# Substitutions in a minibinder against an Effusibacillus cytotoxin

The target is a cytotoxin from Effusibacillus, possibly a single domain of it: MIVVRSDRFVKVFKKLGSKEEQKRIICALELMGRDFRHPSLRVKRIQGTEALWEASASMDLRIVFEMTEDAIYLYRCGQHDILNRL

The starting minibinder is: MKIKALKIFVAVRKKDGPAVFDIEVDKDGKIIKVESLIDEYDEELEKEAIEIVKKVLKQKFKSKKELFKALFDNFKKNNIRPFTGPAEEED

This is the structural model for those sequences.
Amino acid sequence: MIVVRSDRFVKVFKKLGSKEEQKRIICALELMGRDFRHPSLRVKRIQGTEALWEASASMDLRIVFEMTEDAIYLYRCGQHDILNRL
Amino acid sequence: MKIKALKIFVAVRKKDGPAVFDIEVDKDGKIIKVESLIDEYDEELEKEAIEIVKKVLKQKFKSKKELFKALFDNFKKNNIRPFTGPAEEED
């Protein structure tokens, strides 16, 4: 499975409030590539969209991405409260 | 001149810590730029990952898919846990 990252994902990732949050996102990305269906990721489609998905990096941290048969397209990450303000 | 450099997003882990960077290479496989995307990273892992990218890019591939599969396989052979692919820029 190929990963594609957007410039927006990088900007948001760099603006995360702590090094711990960055490490959690990186661990979740590695797990997604190894076992996309891992229960801790809680992968789900974002309600109201056709193509956007959400994975959990922790209780509060989310990764927003688009998924095709061959690739994961990384769009955003951040705390759940931030994502509610789309 | 309209030379398209290939930009690769590399996120890798080893036991001690991660390295997350973009690496830009020209059509000849020469490294143009490396940009770390995190402040605290394993510098030795980053160096090792860059050397693996350089080694893989000495080969010719029929597609980007084959290139990234080779990168993934070579990282795994070196006990590096990869999450890597193209860095897509919006138009």

All structures and outcomes described here are computed predictions rather than measurements.

1. The binder substitutions E35K and F83M weaken predicted binding relative to the starting design, which is the incumbent. In that design, E35 forms a salt bridge with target K14, and F83 rests against target V3, L29 and G33. The candidate cannot be placed reliably on the target, so its contacts are unknown. Lysine facing lysine could repel, but the loss of the aromatic ring may also matter.

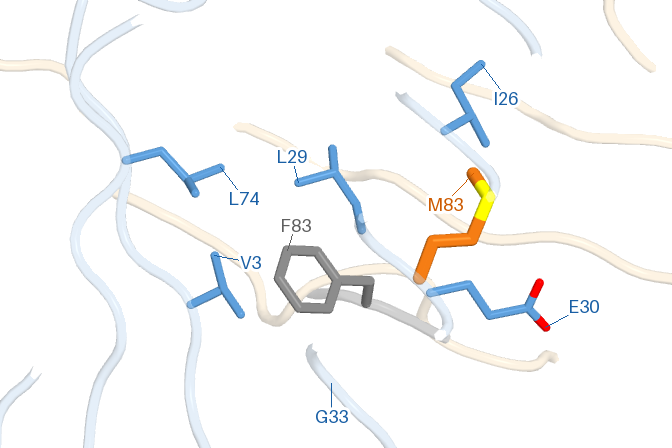
F83M near target V3, L29 and G33, with the old side chain in gray, the new in orange and target residues in blue. Here and below, any dashes link polar atoms that lie close in one sampled model; the text goes by what most predictions agree on, which may be fewer bonds.

2. Relative to the incumbent, D22G with E35D makes the modelled interaction weaker. Binder D22 and E35 pair with target R5 and K14, respectively. Glycine cannot form the first salt bridge, and the shorter aspartate may struggle to reach the second, though the candidate's position is too uncertain to check.

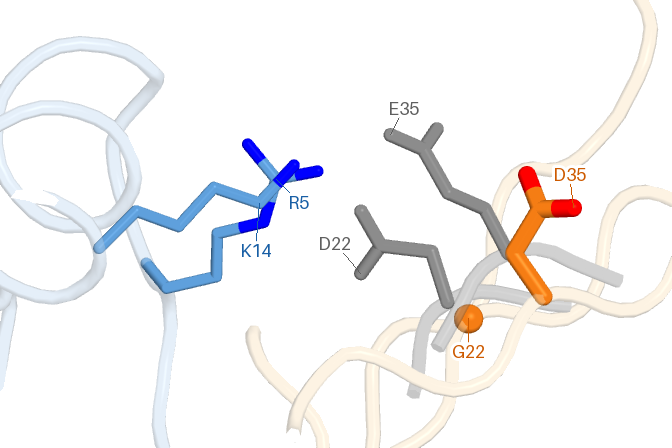
E35D and D22G, laid onto the earlier design's pose, with target R5 and K14.

3. R13F with G85K is expected to weaken the complex. In the incumbent, R13 lies against target I26 and C27, while G85 only grazes target I2 and V3. No dependable arrangement emerges for the candidate, leaving it unclear whether the rigid ring or the added lysine fits poorly.

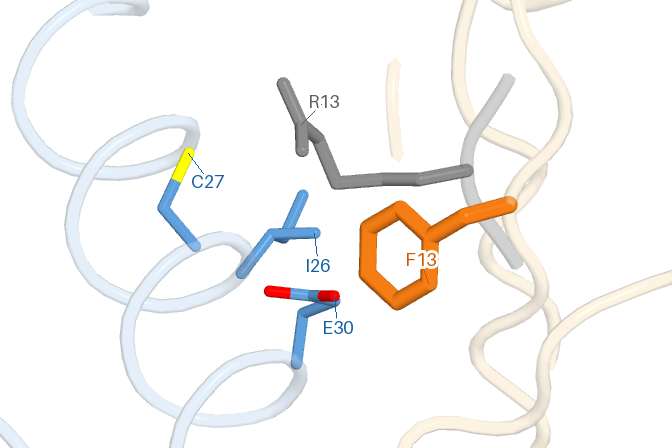
R13F beside target I26, C27 and E30.

4. The predicted interaction suffers with F9Q, I38M and P86R. The original binder side chains are all nonpolar: F9 meets target R5, I38 meets target F13 and I26, and P86 meets target I2 and V4. Burying glutamine or arginine could be costly, but the new complex is too uncertain to tell. The starting design remains the incumbent.

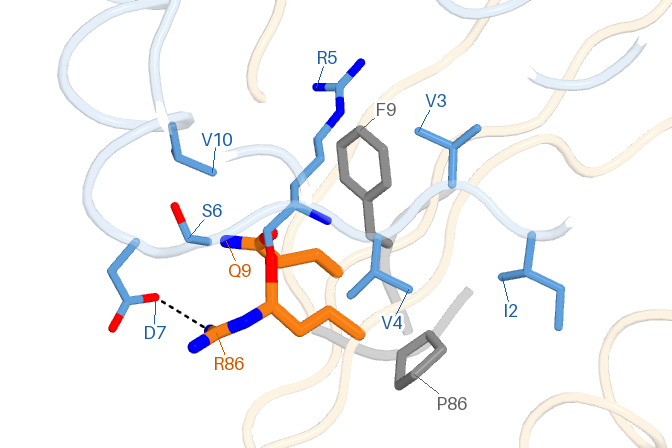
P86R and F9Q near target I2, V4 and R5.

5. Calculations indicate that F9W, R81Q and E88L together are roughly neutral toward complex formation. Binder W9 keeps the contact with target R5 and extends to target F9, F13 and L29. However, binder Q81 scarcely reaches target E30, and L88 gives up both the contact with target V4 and the backbone hydrogen bond to target R5. Gains and losses plausibly cancel, and nothing is carried forward.

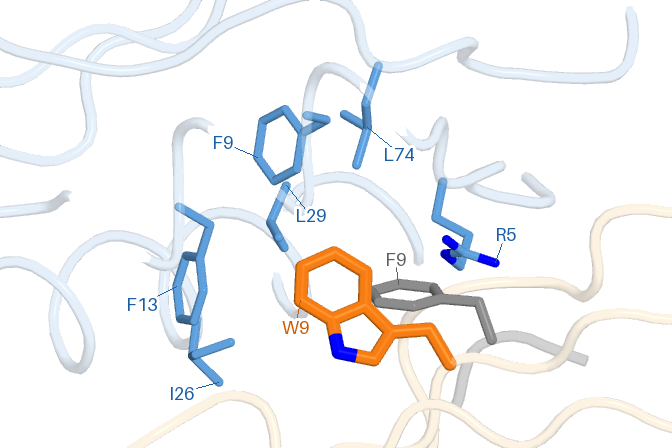
F9W among target R5, F9, F13 and L29.

6. For D39K with K65E, the predicted binding call is an improvement on the incumbent. Binder D39 has no consistent partner, whereas K39 lies against target Q22 and forms hydrogen bonds with it and with the backbone of target L16. Binder position 65 loses its salt bridge to target D70 and most of its contact with target I2. The new loop contacts may outweigh those losses, and both substitutions are kept.

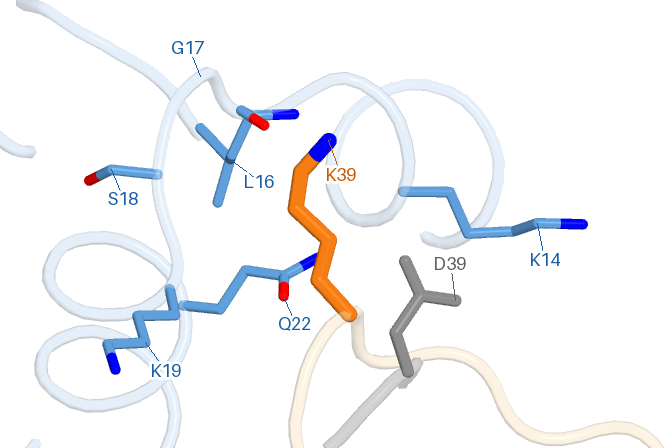
D39K near target L16, K19 and Q22.

7. Relative to the incumbent, P82A, F83L and P86L make the predicted interaction much stronger. All lie in binder strand 4. L86 retains proline's contacts and adds a backbone hydrogen bond to target V3. Leucine has the backbone NH that proline lacks, so better strand pairing is a plausible cause, although it is not tested alone. Binder L83 still covers target V3 and L29, and A82 stays at the fringe of target E30. All three are adopted, even though binder K39 loses its new hydrogen bonds.

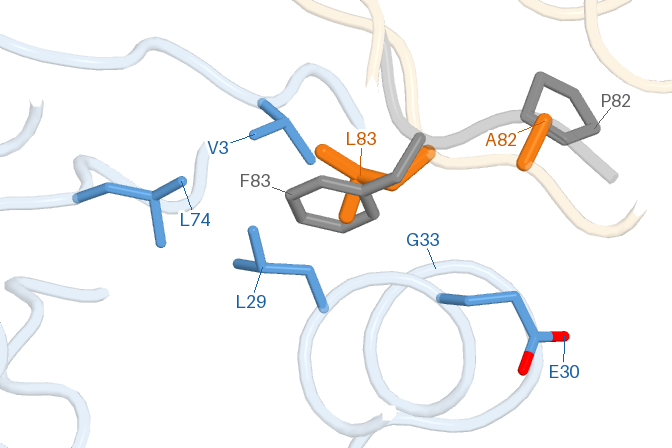
F83L and P82A near target V3, L29, E30 and G33.

8. E35I with A82I is expected to weaken the complex greatly. Isoleucine cannot reproduce the salt bridge from binder E35 to target K14, and its branched side chain may crowd position 82, where alanine just brushes target E30. With no trustworthy placement for the candidate, both explanations remain tentative.

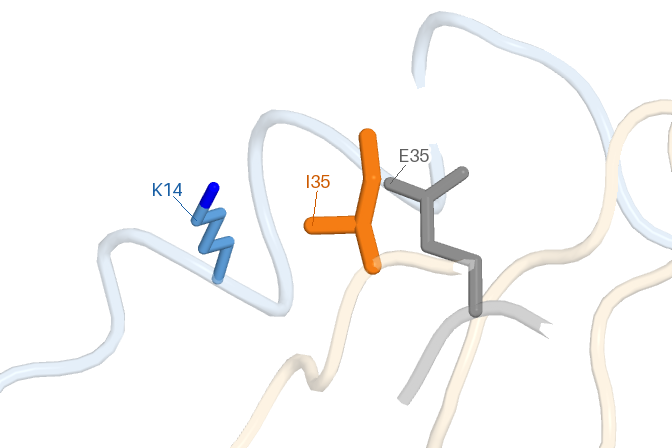
E35I opposite target K14.

9. The modelled interaction benefits from P18Y. In binder strand 2, proline contacts only target I26, while tyrosine spans target K23, I26 and C27. This lone substitution earns the credit, probably because its broad ring covers neighboring turns of the target helix. It joins the incumbent.

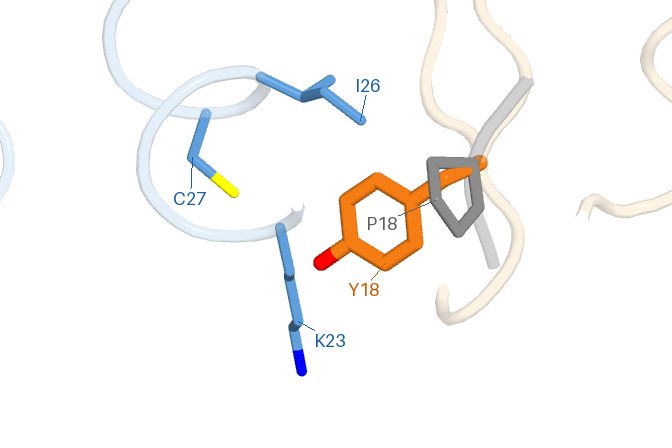
P18Y against target K23, I26 and C27.

10. Calculations indicate that V20I with R81D is about neutral toward complex formation. Binder I20 meets target F13 and I26 just as valine does. Binder R81 sits near the like charge of target R34; aspartate turns that into a salt bridge but now faces the negative charge of target E30. The reversal appears to exchange one repulsion for another, and neither substitution is kept.

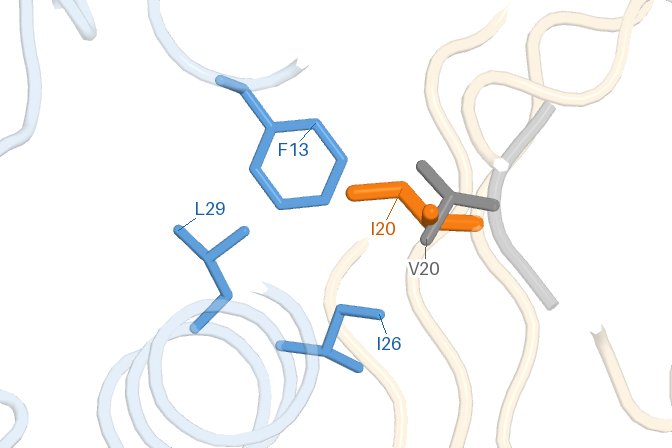
V20I near target F13, I26 and L29.

11. For F68L, predicted binding is essentially unchanged from the incumbent. Either side chain reaches target I2 from binder helix 2. Elsewhere, binder A11 and L83 gain contacts with target L29 and M32, respectively, while binder L86 loses target V4. Leucine seems an adequate replacement, but the incumbent keeps F68.

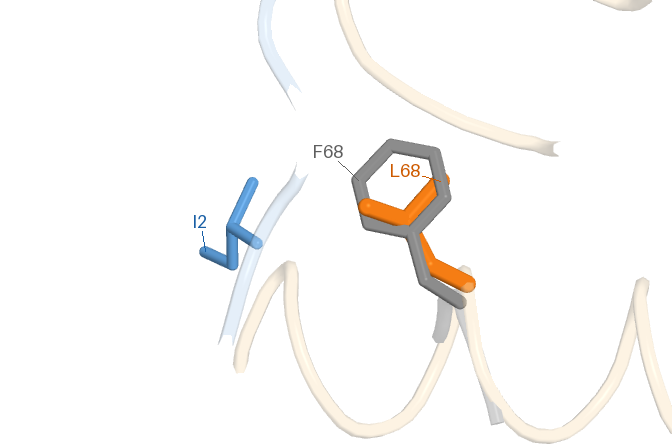
F68L beside target I2.

12. Relative to the incumbent, R13Y, Y18I and E88Y make the computed interaction neither clearly stronger nor weaker. Binder Y13 keeps target C27 but loses the salt bridge to target E30, and binder I18 retains only target K23. Binder Y88 disengages from target V4 and R5, and the bridge from binder E35 to target K14 disappears. Removing arginine from beside target R34 may compensate in part, but the contacts do not explain why so much is tolerated. The incumbent stays.

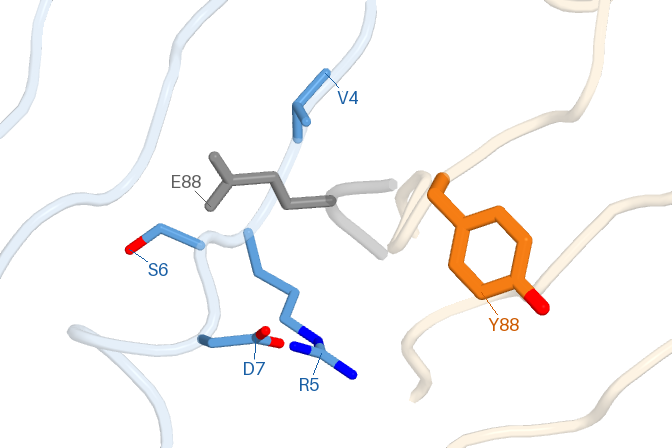
E88Y near target V4, R5, S6 and D7.

13. R81Y with A87E is expected to weaken the complex. Binder Y81 still rests on target E30 and removes a like charge near target R34. Binder E87 adds a salt bridge to target R5, but also approaches the acidic target D7, while neighboring binder L86 loses target V4. A new salt bridge may not repay what it disturbs nearby, although neither substitution is isolated.

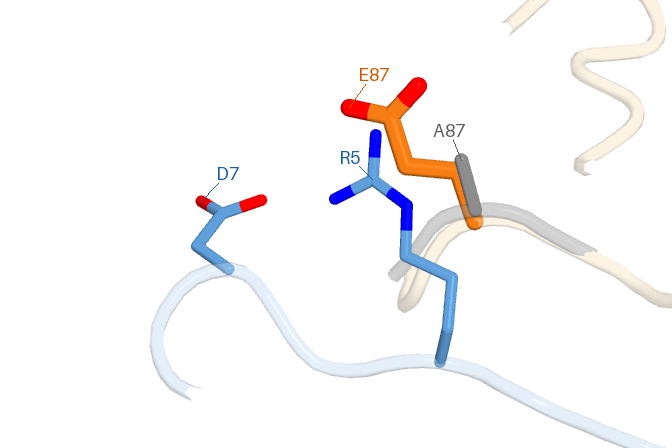
A87E with target R5 and D7.

14. The predicted interaction suffers badly with A11K, I38A and L86F. Binder A11 only skims target L29, whereas K11 reaches target I26 and forms a salt bridge with target E30. Binder A38 still touches target F13, and F86 keeps its backbone hydrogen bonds but loses target V4. Binder F9 and R13 also lose target L29 and C27, respectively, so the larger side chains may be disrupting a close fit.

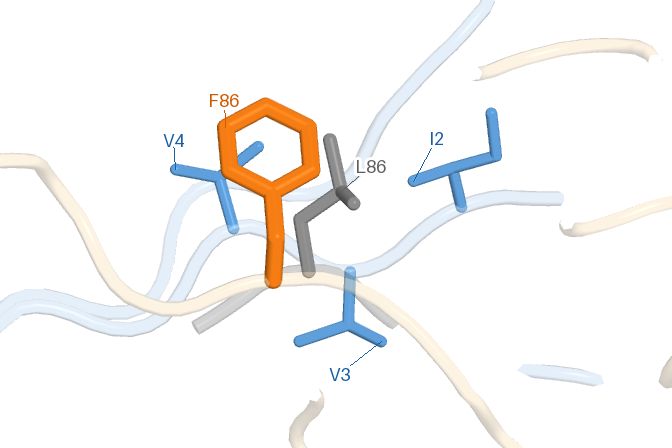
L86F beside target I2, V3 and V4.

15. Calculations indicate that V20M with I38Y favors complex formation. Binder M20 preserves valine's contacts with target F13 and I26. In the binder loop, I38 meets only target F13, while Y38 also reaches target Q22 and I26. The pair plausibly fills the space over this largely hydrophobic patch more completely. Binder L83 also gains target M32 and G33, and both substitutions are carried forward.

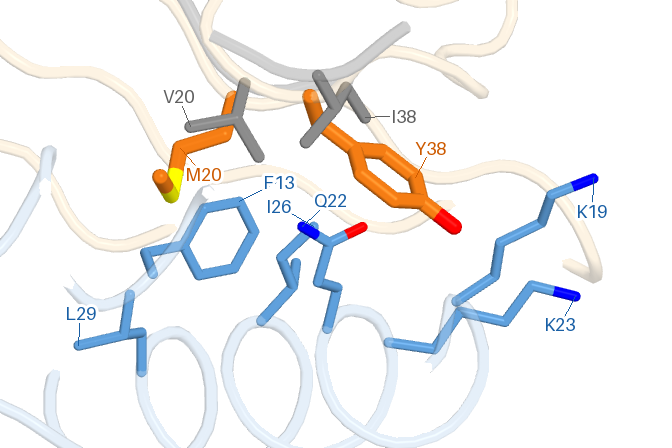
I38Y and V20M near target F13, Q22 and I26.

16. For Y41P with Q59K, the predicted binding call is about level with the incumbent. Neither binder loop position engages the target consistently, before or after, which probably explains the lack of effect. Binder L83 slips from target G33 without evident cost, and the incumbent stands.

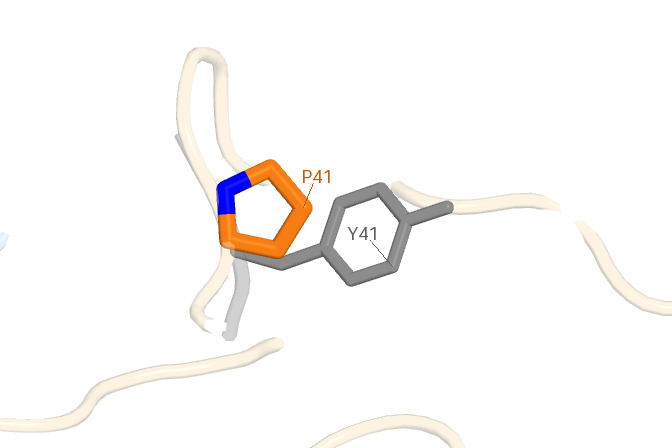
Y41P, with no target residue near enough to draw.

17. Relative to the incumbent, E51K with F68L leaves the modelled interaction about as strong. Position 51, in binder helix 1, has no regular target partner with either charge. Binder L68 again preserves the contact with target I2, and binder L86 again loses target V4, echoing F68L alone. Neither substitution is adopted.

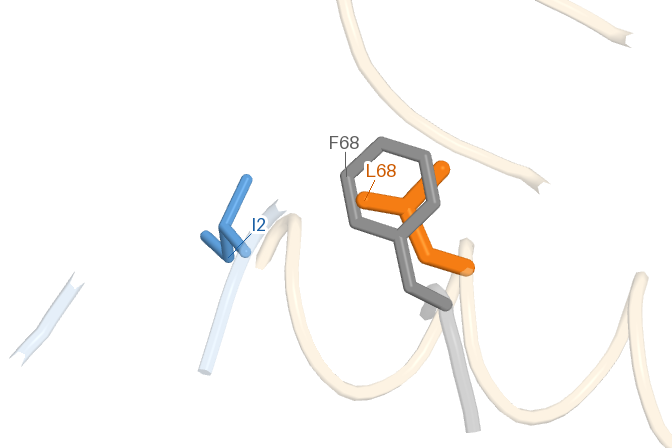
F68L and target I2 in this candidate.

18. V12I with T84V is expected to leave the complex largely unchanged. Binder positions 12 and 84 make only glancing contact with target I26 and V3, respectively, in both designs. Extra hydrophobicity presumably offers little where the target hardly buries it, and the incumbent is retained.

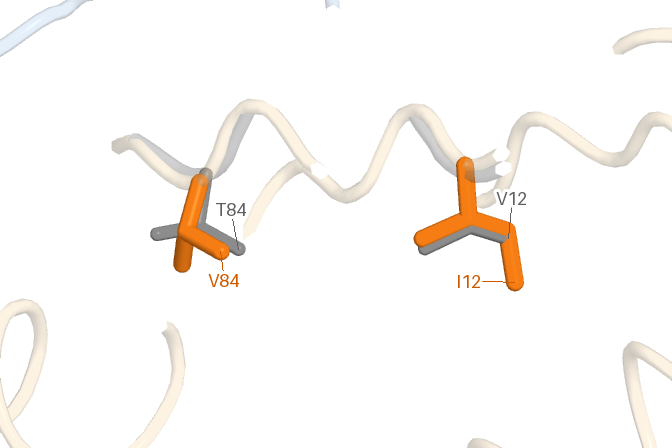
V12I and T84V, with no target residue within drawing range.

19. The predicted interaction suffers severely with F68V, A82R and E89N. Binder V68 loses target I2, which phenylalanine and leucine both reach, suggesting that valine is too short. Binder R82 remains marginal to target E30 and forms no salt bridge, while N89 loses a faint contact with target D7. Binder R13, F72 and L83 also lose contacts, so the cause cannot be assigned to one substitution.

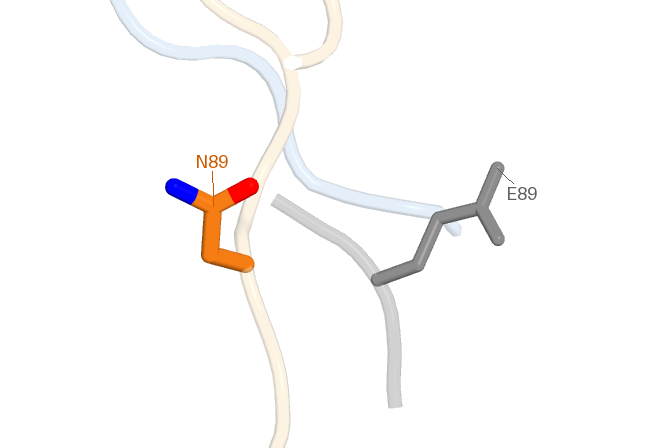
E89N, with the old binder laid onto the new pose and no target residue near enough to draw.

The best design overall is candidate 15, which carries P18Y, V20M, I38Y, D39K, K65E, P82A, F83L and P86L and is predicted to bind far better than the starting design.

Its sequence is: MKIKALKIFVAVRKKDGYAMFDIEVDKDGKIIKVESLYKEYDEELEKEAIEIVKKVLKQKFKSKEELFKALFDNFKKNNIRALTGLAEEED

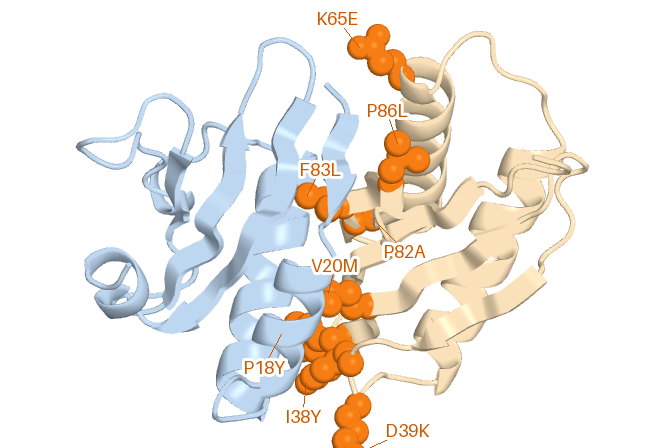
The final complex, with the target in pale blue, the binder in pale orange and side chains that differ from the start as orange spheres.

The predictions favor a binder that pairs with the target strand from I2 to R5. Binder L86 and E88 supply the backbone hydrogen bonds, leucine at 83 covers target V3, L29 and M32, and phenylalanine or leucine at 68 reaches target I2. They also favor broad coverage of the helical surface around target F13 and I26. Tyrosine at binder position 18 has the most direct support, while M20 and Y38 are supported as a pair. An aromatic residue at 9 and a small one at 11 sit against target L29.

Around this core, binder R13, D22 and E40 form modelled salt bridges with target E30, R5 and K19, respectively. Additional salt bridges bring no predicted gain in the candidates that make them, perhaps because opposite target charges lie close together. The predictions discourage bulky residues at binder positions 11 and 82, valine at 68, arginine or phenylalanine at 86, and glutamate at 87. Every candidate replacing binder E35 also fares worse, although its salt bridge is absent from the final interface. Each of these cautions comes from combined substitutions, so none is established on its own.